# Mutating a minibinder against a SnoaL-like protein

The target is a SnoaL-like domain-containing protein from Mycobacteriaceae.

Target sequence: MLILEGPADGADIVTDVMGRWKAGVDFHRPEQVAALFTEDALFQGLHPDPTRGTAAIIDYYAGQPQDLWAEFALLTCRRYTAGMIVGYLAVDFHAGTRSVTSTHLTVVLVHGSTGWHIAHYHVSLIP

Starting binder: EELTEEEKEAARLMALQHFAKTGDENGSRAPLQKWLEENSEEIYKYVKLAFPDFTREKLELFKEVALSYAQ

Here is the predicted structure of the unmutated complex.
Amino acid sequence: MLILEGPADGADIVTDVMGRWKAGVDFHRPEQVAALFTEDALFQGLHPDPTRGTAAIIDYYAGQPQDLWAEFALLTCRRYTAGMIVGYLAVDFHAGTRSVTSTHLTVVLVHGSTGWHIAHYHVSLIP
Amino acid sequence: EELTEEEKEAARLMALQHFAKTGDENGSRAPLQKWLEENSEEIYKYVKLAFPDFTREKLELFKEVALSYAQ
């Protein structure tokens, strides 16, 4: 388990973005999920090849089981600048009732003209 | 007012997620109905995140569709 110190500046922002992410995942809305990302976002899902850009993110989430749903908990986050927050989360991905995949997720959030977006997303399995 | 097909599917998914989360192998009607009534505002906010045009007038229909997947 990754242990990080201290209360986290930006926790409300990370939780808000990830709550919107969860709603898009749970209701199988791949374009809505991708809209939370920057146009050139770096993305590493639960597959070996990372991707760049929102088109690949749409394809990734459109290809997930219809009954995929997620639970997350914020482990910590760190605000590096007024416009940049890195979040660490535990995420359980459920395929209906058939399986649960426990992961750690790192997201890098950036603030642009339309609000906070995910510029980098990297999920890894918890052994 | 009518739910879109996507909103109907969301209601189905929410019911199934509830059964999975609560360990309800039988899809029991009364517990789902109670949960829907007790958490109506939170459900509205959650659905509205995924469906920005979702209205409170649709919420009762949404809950009815979800409940139709229970015993």

All structures and changes in binding described here are computed predictions, not measurements.

## Candidate 1: V47D

Q: What happens to predicted affinity when V47D is introduced into the binder?

A: Predicted affinity falls sharply, so the starting binder remains the working design. V47, on the binder's second helix, only grazes target F27, yet with aspartate there the complex cannot be modelled reliably. A charge may be hard to accommodate at this hydrophobic spot, though there are no new contacts to confirm it.

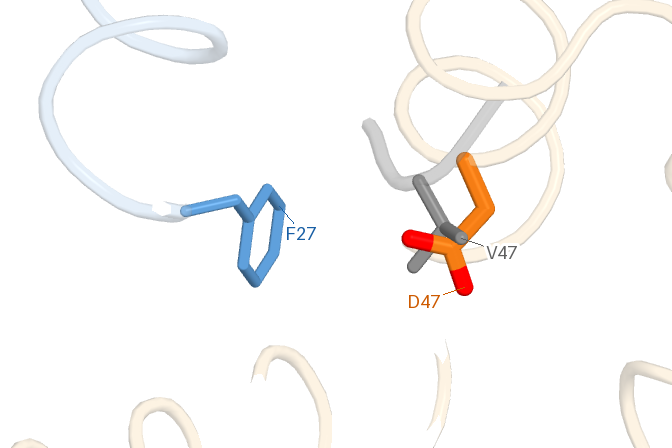
V47D near target F27, with the variant overlaid on the earlier design's pose, the old side chain in gray, the new one in orange and the target residue in blue. Here and below, any dashes link polar atoms that lie close in one sampled model; only those that persist from model to model count as bonds in the text.

## Candidate 2: E6D

Q: Does E6D favour or disfavour predicted binding?

A: It favours predicted binding and joins the working design. Both acids, on the binder's first helix, form a salt bridge with target R29. Elsewhere, binder A20 loses contact with target T97, and binder K21 approaches the similarly charged target K22. The shorter aspartate may hold the bridge with less flexibility, but the contacts alone do not explain the gain.

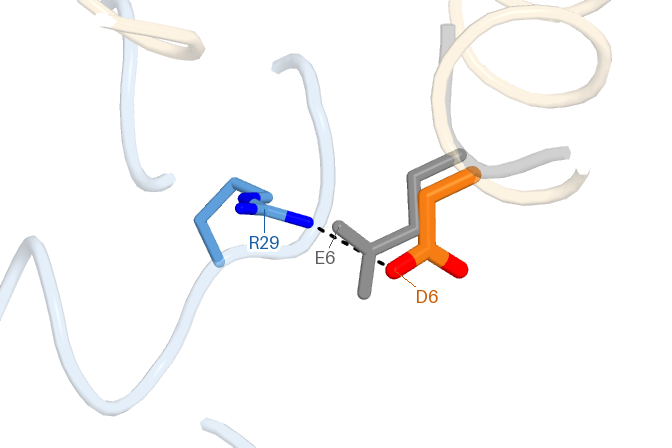
E6D beside target R29.

## Candidate 3: Y46E

Q: Is Y46E predicted to be deleterious to binding?

A: Yes, it is predicted to be highly deleterious, and is dropped. Y46, on the binder's second helix, lies against target A23, D26 and F27 and hydrogen-bonds to D26. Glutamate keeps only the F27 contact and sets a negative charge beside D26. Repulsion and lost packing probably outweigh the new contacts of binder M14 with target F27 and binder A20 with target T97.

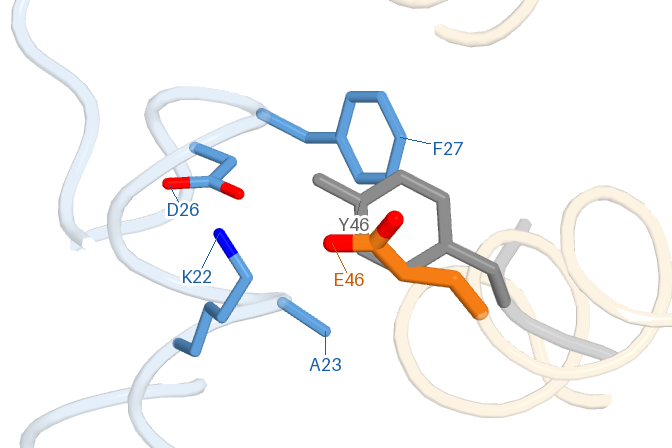
Y46E among target K22, A23, D26 and F27.

## Candidate 4: D6R

Q: True or false: the D6R variant is predicted to bind less tightly than the working design.

A: True, it is predicted to bind less tightly, so binder D6 stays. Arginine makes a hydrogen bond to the backbone of target H28, but replaces the salt bridge to target R29 with a pair of neighbouring positive charges. Binder E9 also loses its hydrogen bond to target Q66. The charge reversal is the likely cause.

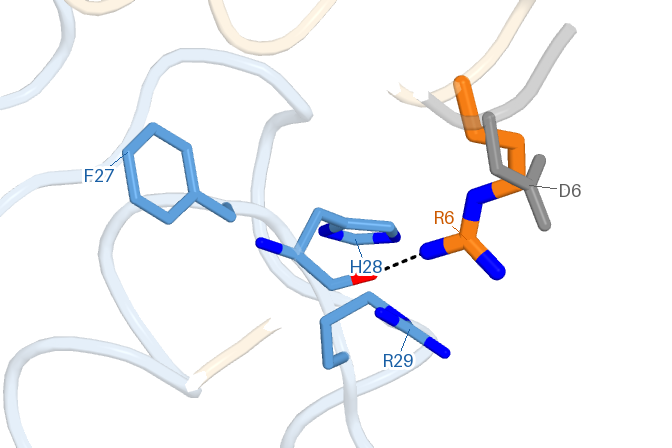
D6R with target F27, H28 and R29.

## Candidate 5: K21L

Q: What happens to predicted affinity when the binder receives K21L?

A: Predicted affinity falls, and the mutation is discarded. K21, on the binder's first helix, rests against target W69 and forms a salt bridge with target E71. Leucine keeps the tryptophan contact and removes the like charge near target K22, but cannot pair with E71. The bridge appears to be worth more than the repulsion relieved.

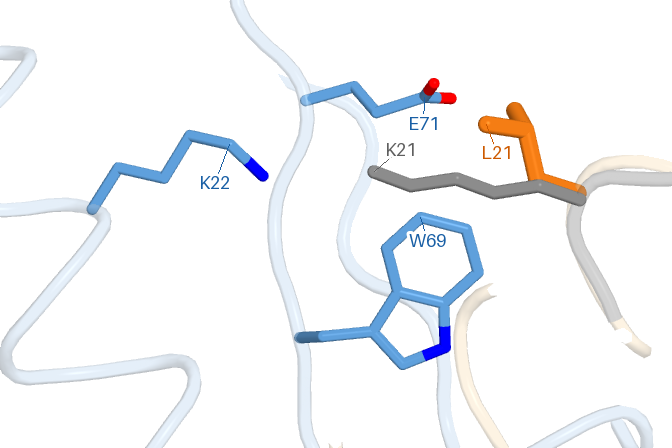
K21L with target K22, W69 and E71.

## Candidate 6: L49Y

Q: Is L49Y expected to favour or disfavour binding?

A: It is expected to favour binding, and is carried forward with E6D. Both side chains, on the binder's second helix, touch target R20 and A23. This position's backbone hydrogen bond to target Q32 disappears, while binder P52 gains contact with Q32 and binder M14 with target F27. A broad aromatic ring may cover this part of the target helix better than leucine does.

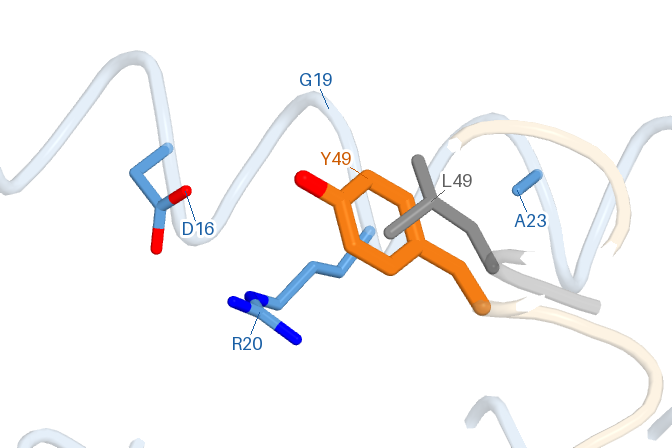
L49Y alongside target D16, G19, R20 and A23.

## Candidate 7: S40P

Q: Is S40P deleterious to predicted binding?

A: Yes, predicted binding suffers badly, so serine stays. Neither residue makes a lasting contact with the target, and the few shifts elsewhere do not readily explain so large a loss. Position 40 lies in the binder's second helix. Proline restricts the backbone and lacks an amide hydrogen, so it may distort a helix that carries much of the interface.

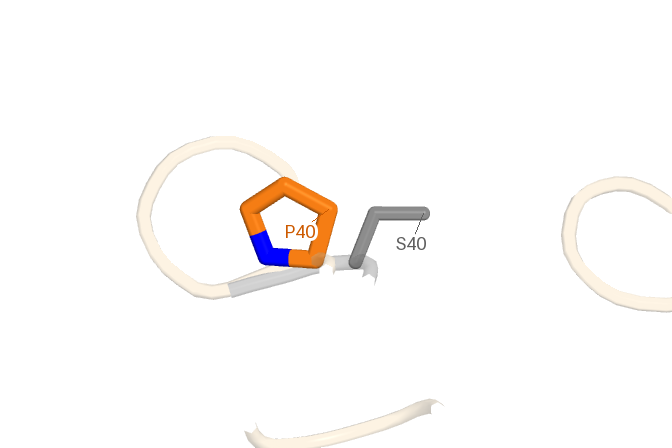
S40P, with no target residue close enough to be drawn.

## Candidate 8: A10V

Q: True or false: the A10V variant is expected to bind less tightly than the working design.

A: True, it is expected to bind much less tightly, and is rejected. Valine, like alanine, touches target F27 from the binder's first helix. However, binder L13 and M14 lose their contacts with that ring, and the salt bridge from binder D6 to target R29 breaks. The branched side chain probably wedges the helix away from a closely fitting site.

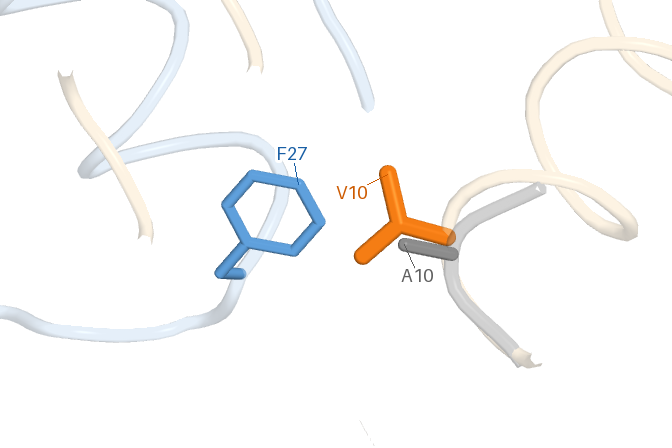
A10V beside target F27, with the old binder overlaid on the new pose.

## Candidate 9: Q17H

Q: How does predicted affinity respond to Q17H?

A: Predicted affinity holds about steady, and the working design keeps Q17. Both residues lie against target D26 and W69 from the binder's first helix. Histidine gives up glutamine's hydrogen bond to the D26 backbone, while binder Y49 gains one to target D16. Either the lost bond contributes little or the changes offset each other.

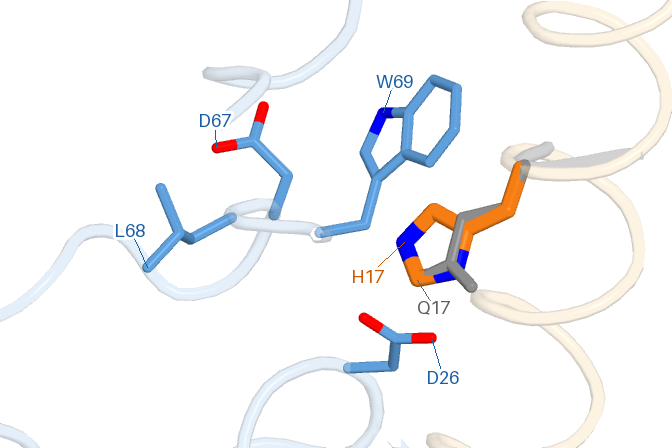
Q17H with target D26, D67, L68 and W69.

## Candidate 10: K21N

Q: Does K21N favour or disfavour modelled binding?

A: It disfavours modelled binding, so lysine stays. Asparagine still touches target W69, but it is short and uncharged, and the salt bridge to target E71 is lost. A hydrophobic and a polar replacement now share that loss and that outcome, which suggests the positive charge is what matters at binder position 21.

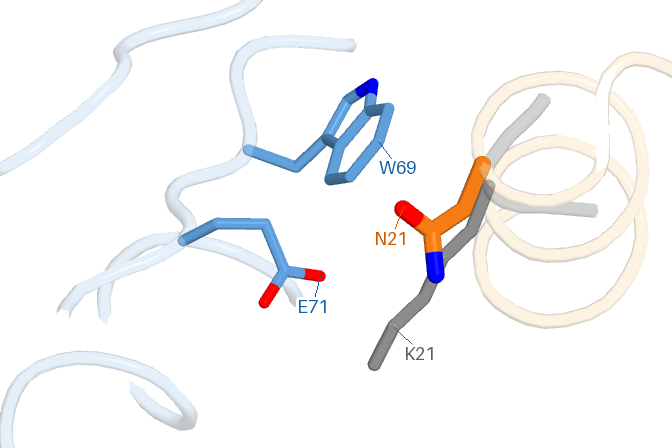
K21N with target W69 and E71.

## Candidate 11: Y49F

Q: Is Y49F expected to harm binding?

A: No, it is predicted to be roughly neutral, and binder Y49 is retained. Phenylalanine keeps the contact with target R20, trades target A23 for Q32 and L36, and makes a backbone hydrogen bond to Q32. Since the hydroxyl can be removed at little apparent cost, the aromatic ring seems to be the useful part of this tyrosine.

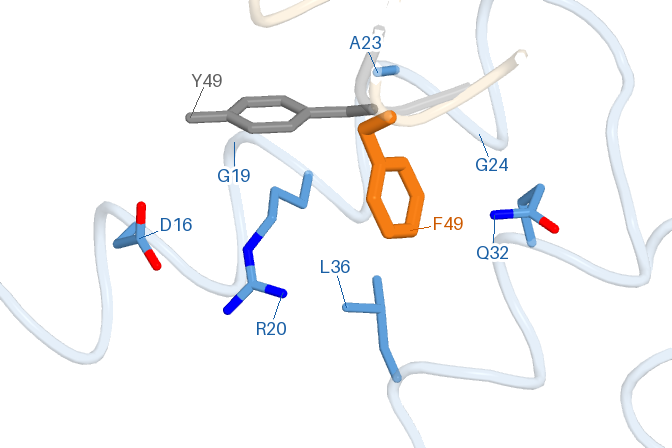
Y49F with nearby target residues, including R20, A23, Q32 and L36.

## Candidate 12: P52I

Q: True or false: P52I makes predicted binding weaker than that of the working design.

A: True, predicted binding weakens, so proline stays. P52, in the loop after the binder's second helix, touches target Q32, whereas isoleucine finds no stable partner. Binder Y49 and A50 both lose contact with target A23, although Y49 gains hydrogen bonds to target D16 and Q32. Proline's rigidity may help position the loop and the adjoining helix end.

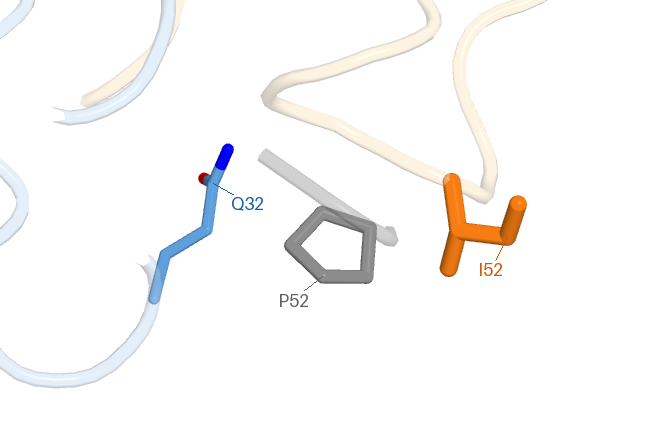
P52I near target Q32.

## Candidate 13: F51L

Q: What happens to computed affinity when F51L is introduced?

A: Computed affinity drops steeply, and the mutation is dropped. In the same binder loop, F51 sits against target F27 and R29, while leucine merely brushes R29. Hydrogen bonds from binder Q17 to the target D26 backbone and from the binder A50 backbone to target R29 also vanish. The large, flat ring probably anchors this region in a way leucine cannot.

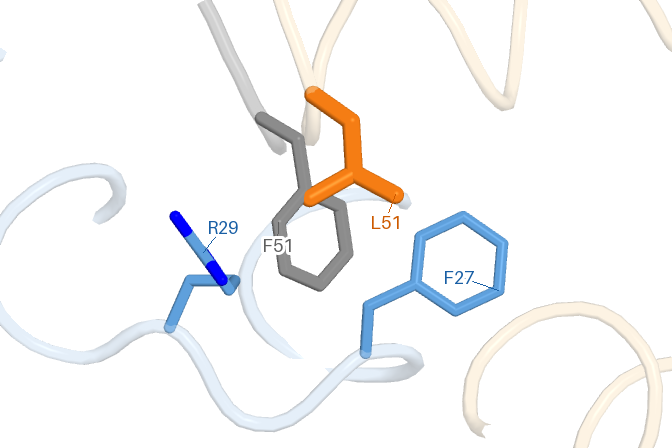
F51L with target F27 and R29.

## Candidate 14: Y46H

Q: Is Y46H predicted to favour or disfavour binding?

A: It is predicted to favour binding, and joins E6D + L49Y in the working design. Histidine preserves the contacts with target A23, D26 and F27, including the hydrogen bond to D26, and also reaches target K22. Binder Y49 gains a hydrogen bond to target D16, while binder M14 leaves F27. The smaller ring may fit more closely while still offering D26 a hydrogen-bond donor, which charged glutamate lacks.

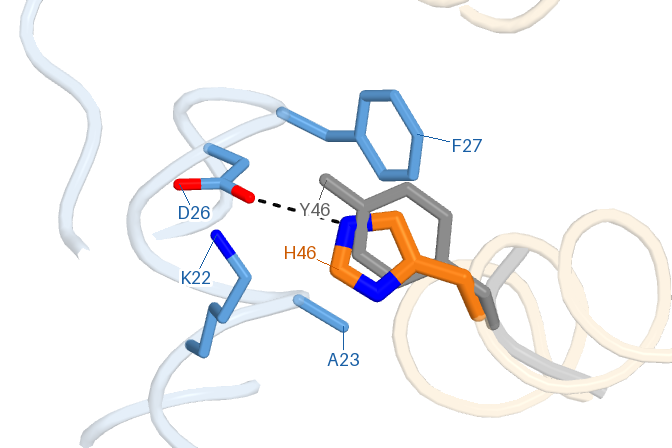
Y46H among target K22, A23, D26 and F27.

## Candidate 15: A10P

Q: Is A10P deleterious to modelled binding?

A: Yes, modelled binding is far weaker, so alanine stays. Proline still touches target F27, but binder D6 loses its salt bridge to target R29, binder E9 its hydrogen bond to target Q66, and binder Q17 its packing against target D26. Proline may bend the first helix. As with valine, the damage appears among the neighbours of position 10.

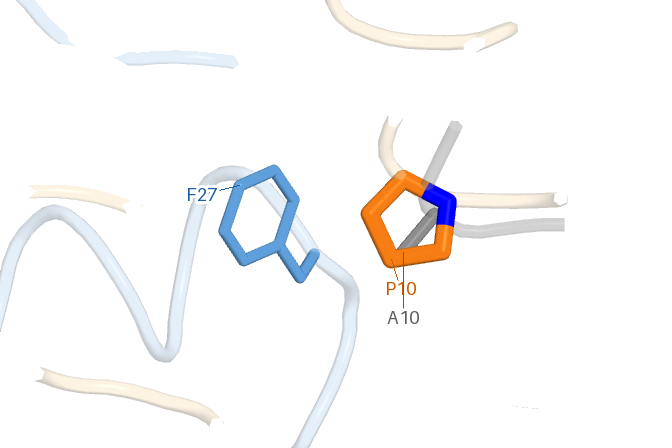
A10P beside target F27.

## Candidate 16: V47F

Q: True or false: the V47F variant has lower predicted affinity than the working design.

A: True, its predicted affinity is lower, and valine is kept. In the working design, binder V47 now rests against target F27. Phenylalanine does too, but binder H46 loses its packing against target D26. The bulkier side chain may nudge its neighbour out of place. Together with V47D, this suggests a site suited to a modest hydrophobic residue.

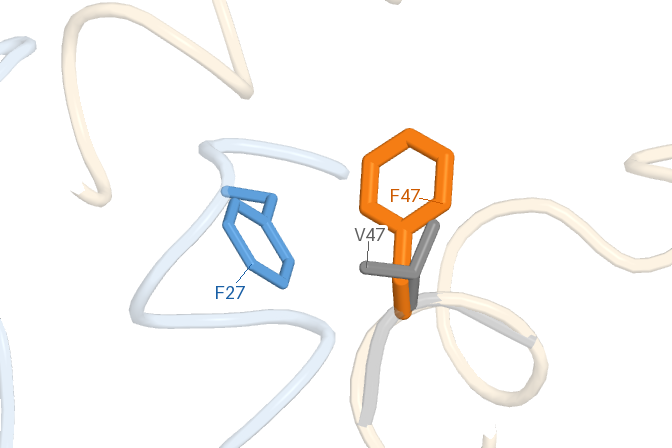
V47F beside target F27.

## Candidate 17: Y49L

Q: What happens to predicted affinity when Y49L is introduced?

A: Predicted affinity falls, so tyrosine stays. Binder Y49 now spans target G19, R20 and A23 and hydrogen-bonds to target D16. Leucine keeps only R20 of these and regains the backbone hydrogen bond to target Q32, while binder E9, Q17 and A20 also lose contacts. Because phenylalanine is tolerated earlier on, the missing ring is a likelier cause than the missing hydroxyl.

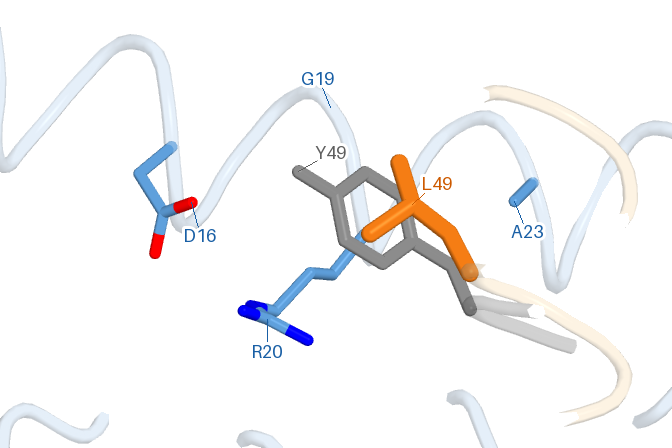
Y49L alongside target D16, G19, R20 and A23.

## The final design: E6D + Y46H + L49Y

The best design carries E6D + Y46H + L49Y. It is predicted to bind far better than the starting binder, and its interface is modelled with confidence.

Final binder: EELTEDEKEAARLMALQHFAKTGDENGSRAPLQKWLEENSEEIYKHVKYAFPDFTREKLELFKEVALSYAQ

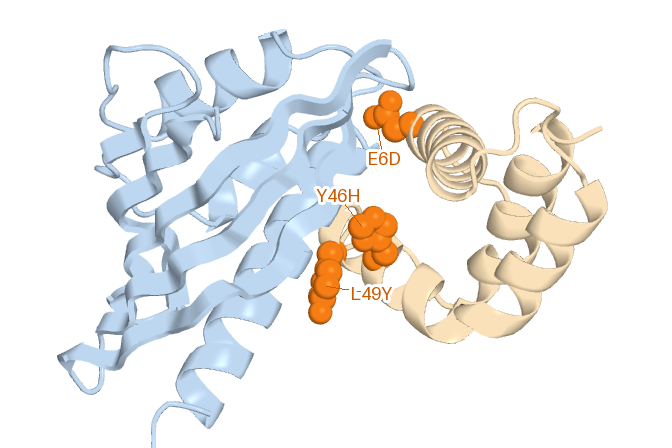
The whole final complex, with the target in pale blue, the binder in pale orange and the side chains changed by E6D + Y46H + L49Y as orange spheres.

## What this target wants from a binder

The predictions favour a snug hydrophobic surround for target F27, built from binder A10, L13, V47, A50 and F51 together with the ring of H46. Of the residues tried, they prefer small alanine at 10, medium-sized valine at 47 and aromatic phenylalanine at 51.

Along the target helix, they favour a ring at binder position 46 that can hydrogen-bond to target D26, with histidine ahead of tyrosine. At binder position 49, either tyrosine or phenylalanine suits the surface at target R20. Complementary charges complete the interface: an acid at binder position 6, preferably aspartate, for target R29, and lysine at binder position 21 for target E71. Binder position 17 accepts glutamine or histidine against target D26 and W69, and proline is preferred to isoleucine at binder position 52.

In the binder, the predictions argue against acids at 46 or 47, a positive charge at 6, loss of the charge at 21, extra bulk at 10 or 47, leucine in place of the rings at 49 and 51, and proline at helical positions 10 and 40.